# Designing a minibinder against a DUF3782 protein

The target is a DUF3782 domain-containing protein from Thermoprotei, possibly one domain of a longer chain. The site is a helical stretch and the loop that follows it, mixing charged and hydrophobic side chains.

Target sequence: MVIALREFSSLKEFIKSIDDEINELRKGLGELLRKLEEVRIRAEQERKIRELLSKLGRELPSALPNVIDFKNTRLILNPTPEQEVSSLEQAVESINNRVTYLQAIRKDLEVLGASDIEVKVVVIYVEGLPRIILLKM

The starting binder has 67 residues and meets the site with two helices: DEEEEEDERLFARVVRILLEDRREFLSDPDASRAARRRQARLYAEVAAELLEIFEEVRRRRRRRRRR

All structures and binding outcomes here are predicted, and none is measured. Each step mutates the working design, the best so far, and is compared with it. Mutated residues always belong to the binder, and the partners they touch to the target.

## Along the target's helix and loop

Step 1 puts tyrosine in place of Leu10, which rests on target Leu60, and histidine in place of Glu24, which forms a salt bridge with Arg58. The pair yields a much looser predicted binder, with no reliable placement on the target. Added polar bulk or the lost charge pair could be responsible.

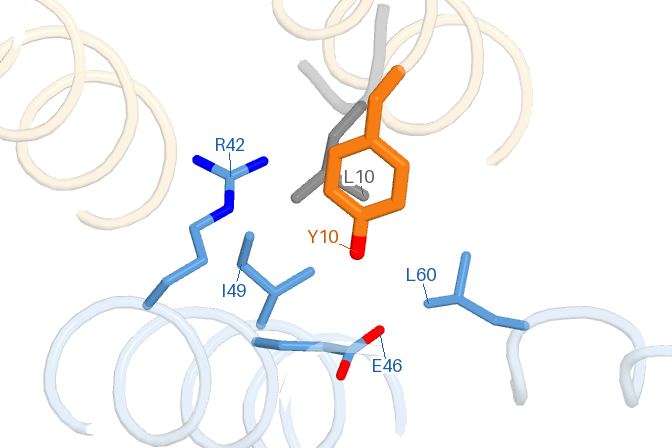
Tyrosine in place of Leu10 near target Ile49 and Leu60, with the old side chain gray, the new one orange and target residues blue. Only one of the repeated predictions is pictured each time, with dashes for its possible hydrogen bonds; the text goes by what most predictions agree on, which may be fewer bonds.

Step 2 tries serine in place of Asp7, methionine in place of Leu18 and lysine in place of Arg36. Asp7 pairs with target Arg42, Leu18 grazes Leu53 and Leu56, and Arg36 has no regular partner. Together they seem to diminish predicted affinity sharply. The complex becomes uncertain, and the old contacts do not establish why.

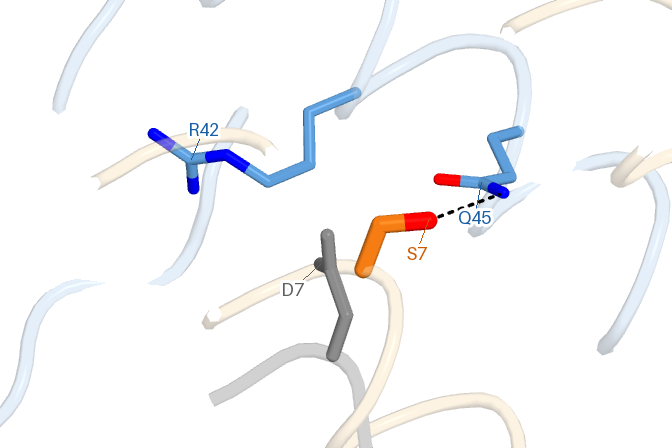
Serine in place of Asp7, with target Arg42 and Gln45.

Step 3 has aspartate in place of Leu42 and leucine in place of Tyr43, both neighbors of target Leu56. Put simply, the binder is expected to stick less tightly. Leu43 keeps the contact but Asp42 loses it, probably because a short, charged side chain covers leucine poorly.

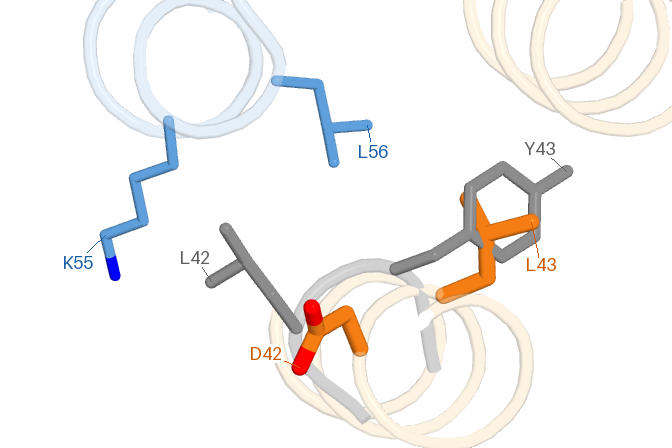
Aspartate in place of Leu42 and leucine in place of Tyr43, with target Lys55 and Leu56.

Step 4 places glutamine in place of Glu3, phenylalanine in place of Leu10 and methionine in place of Phe54. Glu3 pairs with target Lys35 near the like-charged Glu38, Leu10 lies against Leu60, and Phe54 brushes Ile49. In this model, the binder appears far worse at binding and has no convincing position. As in step 1, a ring at position 10 is a suspect, though never tested alone.

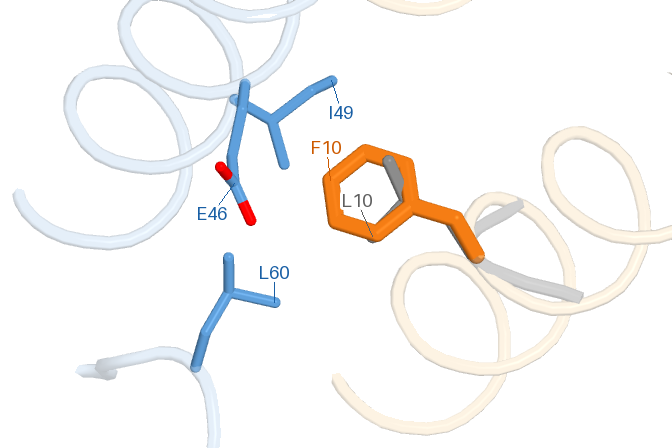
Phenylalanine in place of Leu10, with target Glu46, Ile49 and Leu60.

## Around the target's leucines and Ile49

Step 5 introduces tryptophan in place of both Arg13 and Val14, and aspartate in place of Val46. Arg13 skims target Leu60 and Pro61, Val14 meets Leu53, and Val46 sits against Leu52, Lys55 and Leu56. The result is a far looser predicted binder whose arrangement is unresolved. Large rings may crowd the interface, and aspartate would be costly to bury among leucines.

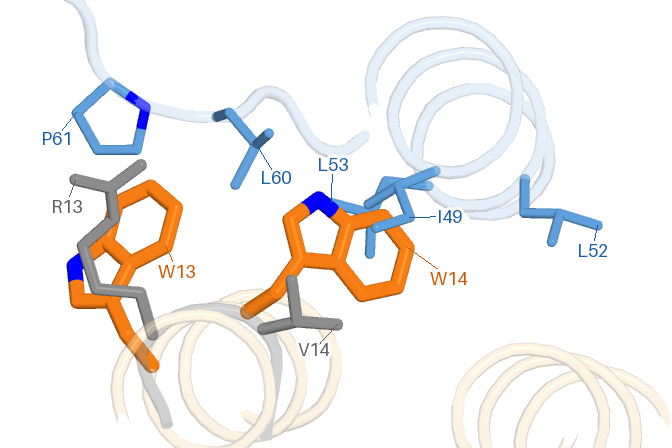
Tryptophan in place of Val14 and Arg13, overlaid on the earlier pose with target Leu53, Leu60 and Pro61.

Step 6 uses tyrosine in place of Asp7, tryptophan in place of Ile53 and aspartate in place of Arg61. Asp7 bridges to target Arg42, Arg61 lies near that same positive charge, and Ile53 contacts Lys48 and Ile49. Computed affinity seems to fall steeply, and no trustworthy complex emerges. Either ring may be too large for its space.

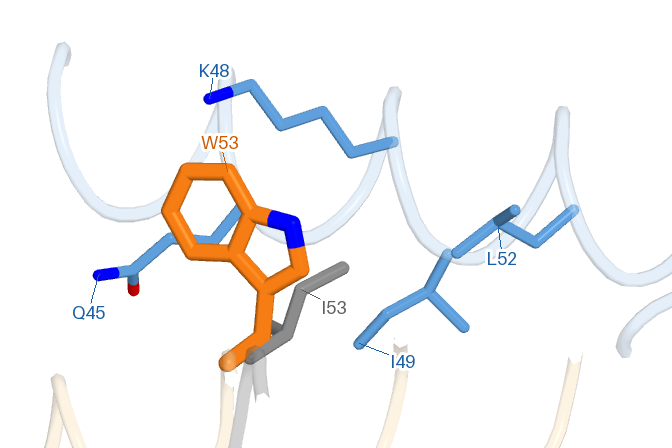
Tryptophan in place of Ile53, overlaid on the earlier pose with target Lys48 and Ile49.

Step 7 combines tryptophan in place of Arg13, proline in place of Asp21 and tyrosine in place of Glu49. Arg13 is marginal, Asp21 touches target Leu56 and pairs with Arg58, and Glu49 leans on Leu52. The binder is predicted to stick much less tightly, without a dependable pose. Proline, which lacks a backbone hydrogen-bond donor, may disrupt the first helix.

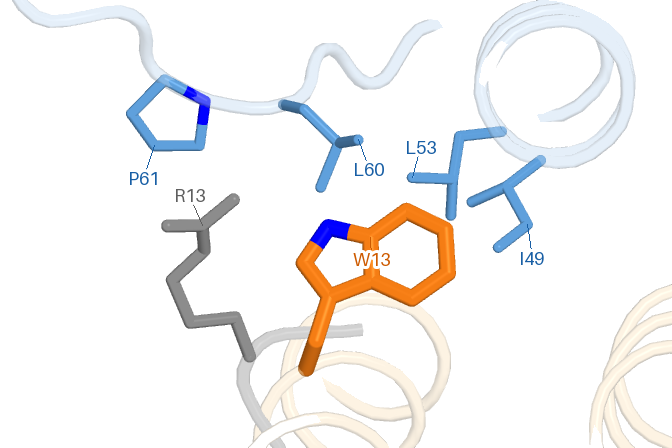
Tryptophan in place of Arg13, overlaid on the earlier pose with target Leu60 and Pro61.

Step 8 puts tryptophan in place of Glu49, phenylalanine in place of Leu50 and lysine in place of Arg60. The old residues touch, respectively, target Leu52, both Ile49 and Leu52, and Ile41. In this model, binding appears far worse and the docking is unclear. Adjacent rings may hold the helices away from the target.

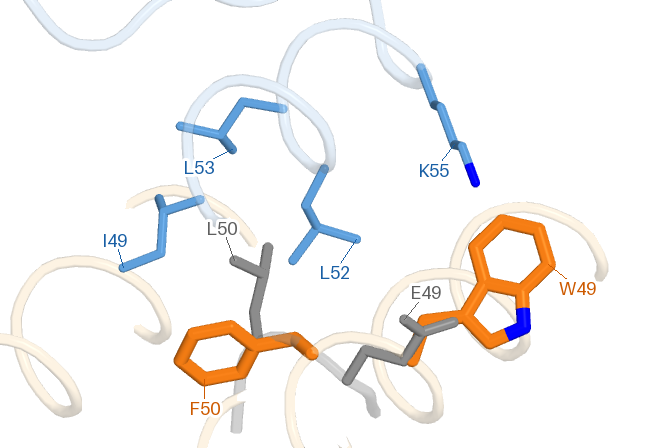
Phenylalanine in place of Leu50 and tryptophan in place of Glu49, with target Ile49, Leu52 and Lys55.

## The charged ends of the site

Step 9 tries phenylalanine in place of Asp21, aspartate in place of Arg61 and asparagine in place of Arg64. Asp21 and Arg64 form salt bridges with target Arg58 and Glu38, while Arg61 sits near Arg42. This yields a predicted binder roughly equivalent to the working design, which stays. Phe21 packs against Leu56 and Arg58, and the other two lose steady contact. Those bridges may be dispensable, or offset by relieved repulsion.

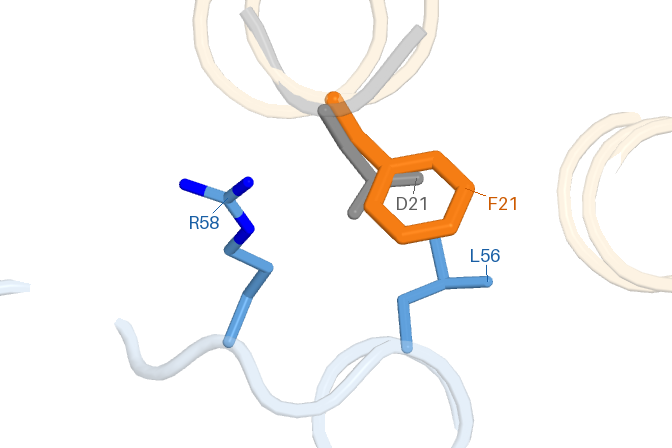
Phenylalanine in place of Asp21, with target Leu56 and Arg58.

Step 10 takes serine in place of Asp7, methionine in place of Leu18 and leucine in place of Arg64. Asp7 and Arg64 pair with target Arg42 and Glu38, and Leu18 is peripheral. The mutations seem to enhance predicted affinity, and all three enter the working design. Ser7 hydrogen-bonds to Gln45, Met18 only grazes Leu56, and Leu64 lies along Glu37 and Glu38. Binder Glu3 gains a bridge to Arg42, and binder Arg60 one to Glu37.

Step 2 shares the serine and methionine, so the contrast points to adding Leu64, keeping Arg36, or both. Leucine can plausibly use the nonpolar stems of the glutamates.

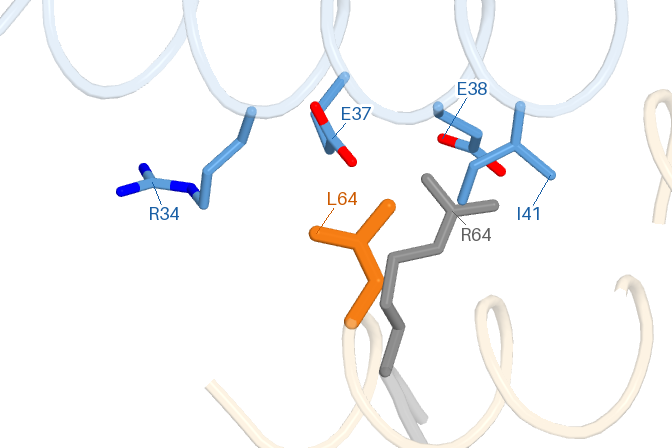
Leucine in place of Arg64, with the old binder overlaid on the new pose beside target Glu37, Glu38 and Ile41.

## The middle of the site

Step 11 has asparagine in place of Ser7, threonine in place of Val14 and isoleucine in place of Tyr43, whose partners are target Gln45, Ile49 and Leu56 respectively. Put simply, the binder should stick less tightly, by prediction. Asn7 keeps the hydrogen bond, Thr14 shifts to Leu53, and Ile43 scarcely reaches Leu56. Poorer hydrophobic cover is a possible cause.

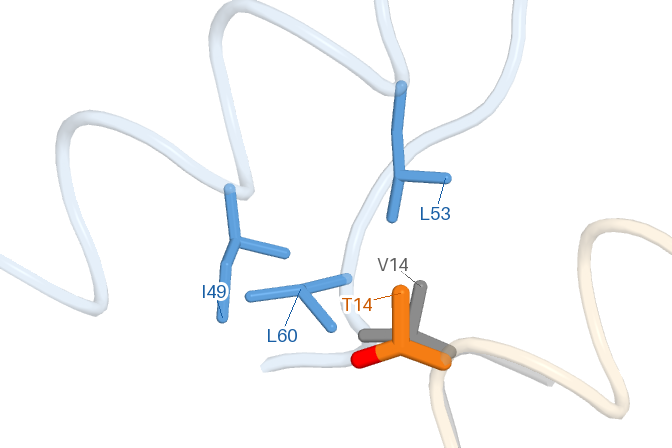
Threonine in place of Val14, with target Ile49 and Leu53.

Step 12 sets leucine in place of Glu49 and isoleucine in place of Phe54. Glu49 touches target Leu52 and now pairs with Lys55, while Phe54 contacts Gln45 and Ile49. The modelled binder appears far worse at binding, with no credible pose. Losing the lysine's partner may matter, since the rings tried at position 49 also remove that acid.

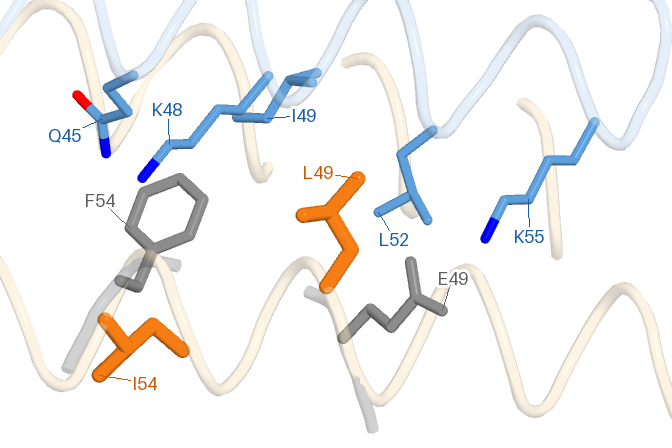
Leucine in place of Glu49 and isoleucine in place of Phe54, overlaid on the earlier pose with target Ile49, Leu52 and Lys55.

Step 13 puts tyrosine in place of Val14, Leu50 and Leu64. The first two meet target Ile49, Leu50 also meets Leu52, and Leu64 rests on Glu37 and Glu38. This yields a much looser predicted binder that cannot be placed reliably. Crowding is plausible, as with the earlier rings at positions 14 and 50.

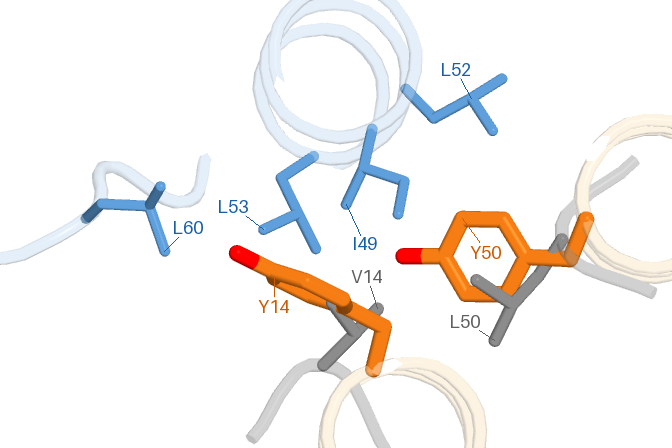
Tyrosine in place of Val14 and Leu50, with target Ile49, Leu52 and Leu53.

Step 14 tries glycine in place of Leu10, which spans target Gln45, Ile49 and Leu60, and histidine in place of Ile17, which contacts Leu53 and Arg58. Predicted affinity seems to drop greatly, leaving the geometry in doubt. Glycine removes a packing side chain and tends to loosen helices, while histidine brings polarity to a greasy spot.

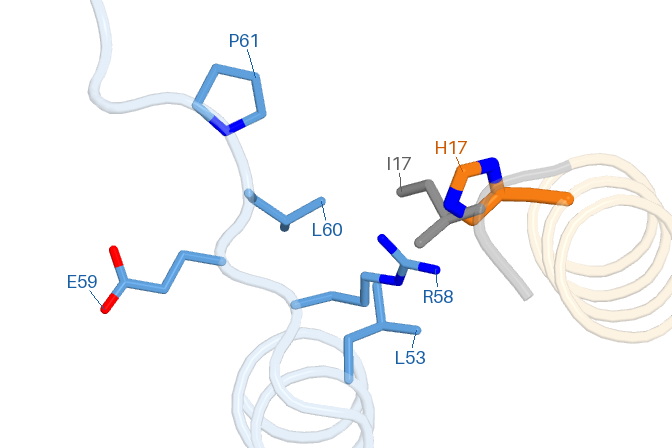
Histidine in place of Ile17, with target Leu53, Arg58 and Leu60.

## Around target Glu38 and Arg42

Step 15 uses aspartate in place of Glu3, which pairs with target Lys35 and Arg42, and valine in place of Phe54, which lies on Gln45 and Ile49. The binder is expected to stick more tightly, and both mutations carry forward. Asp3 keeps the bridges. Val54 has no steady contact, but binder Phe11 now meets Gln45 and Ile49, and Ser7 adds a backbone hydrogen bond with Gln45. The first helix may settle closer, though neither mutation can be credited alone.

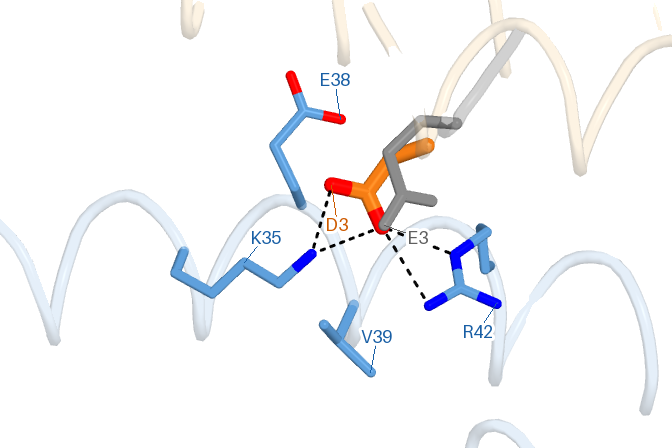
Aspartate in place of Glu3, with target Lys35, Glu38 and Arg42.

Step 16 brings aspartate in place of Ser7, alanine in place of Arg9 and arginine in place of Leu64. Ser7 bonds to target Gln45, Arg9 has no regular partner, and Leu64 covers Glu37 and Glu38. In this model, binding appears far worse. Asp7 pairs with Arg42, but Ala9 and Arg64 make no lasting contact, and binder Asp3 loses Lys35. The restored charges apparently cannot replace the lost hydrogen bonds and packing.

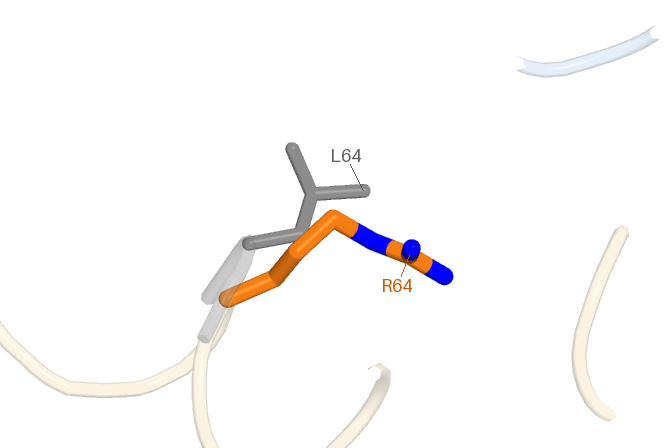
Arginine in place of Leu64, with the old binder overlaid on the new pose and no target residue near enough to draw.

Step 17 has alanine in place of Asp21, aspartate in place of Glu24 and phenylalanine in place of Arg61. Both old acids pair with target Arg58, and Arg61 now pairs with Glu38. The set yields a tighter predicted binder and becomes the working design. Ala21 touches Arg58, Asp24 retains its bridge, and Phe61 packs against Glu38 and Ile41. One acid may suffice for Arg58, while the ring likely adds useful nonpolar contact.

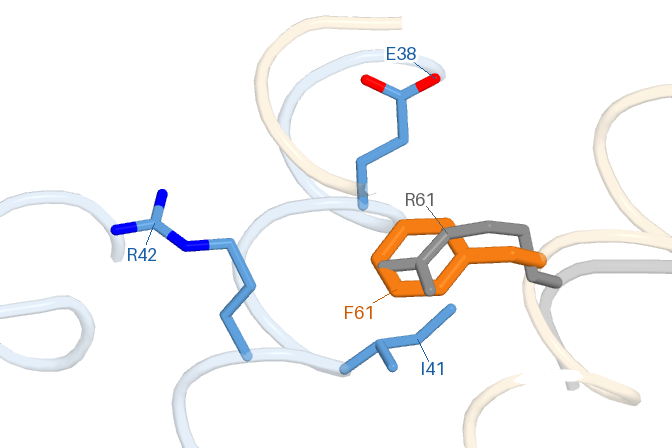
Phenylalanine in place of Arg61, with target Glu38, Ile41 and Arg42.

Step 18 puts tyrosine in place of Asp3, the partner of target Lys35 and Arg42, and isoleucine in place of Val14, which touches Ile49. The pair seems to diminish computed affinity greatly. Ile14 still meets Ile49, but Tyr3 trades its salt bridges for a hydrogen bond to Glu38, and binder Ser7 loses its backbone bond with Gln45. The missing acid is the likelier cause, although isoleucine's extra bulk could contribute.

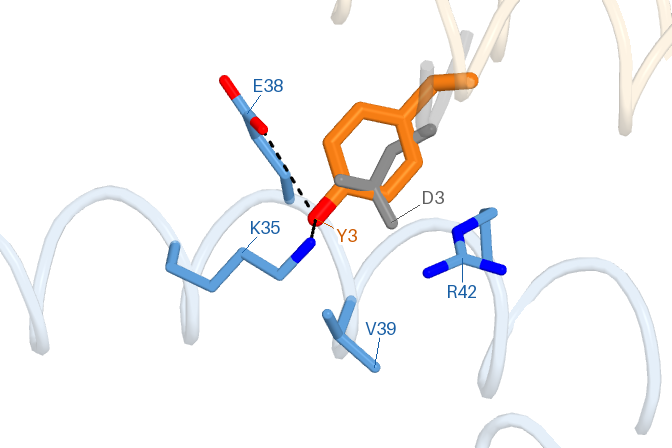
Tyrosine in place of Asp3, with target Lys35, Glu38 and Arg42.

## What the target wants

The best design comes from step 17 and retains the mutations of steps 10 and 15. It is predicted to bind far better than the start, with a confidently modelled interface.

Final sequence: DEDEEESERLFARVVRIMLEARRDFLSDPDASRAARRRQARLYAEVAAELLEIVEEVRRRFRRLRRR

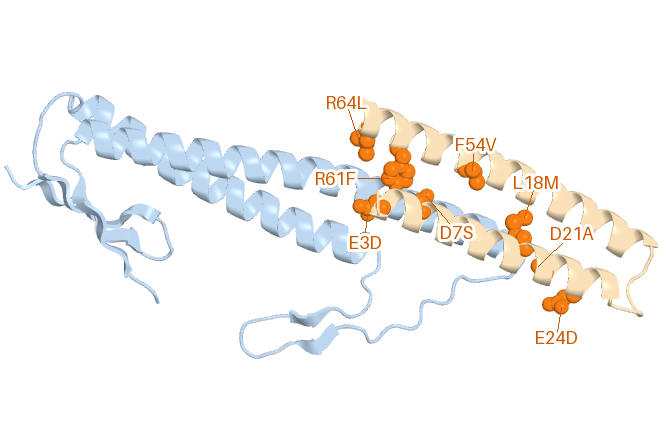
The final complex, with the target pale blue, the binder pale orange and side chains that differ from the start as orange spheres.

The predictions favor a hydrophobic center of moderately sized side chains. Binder Leu10, Val14, Ile17, Leu42, Val46 and Leu50, joined by Phe11, cover target Ile49, Leu52, Leu53, Leu56 and Leu60. Binder Ser7 offers a small hydrogen-bonding partner to target Gln45.

Around that center, they favor acids at binder positions 3, 24 and 49, facing target Lys35 and Arg42, Arg58, and Lys55 respectively. Near target Glu37, Glu38 and Ile41, the preferred designs use nonpolar Phe61 and Leu64 instead of arginines.

They argue against rings at binder positions 10, 14, 50 and 53, acids at 42 and 46, and proline or glycine in the first helix. Because mutations always come in groups, each of these preferences remains an inference.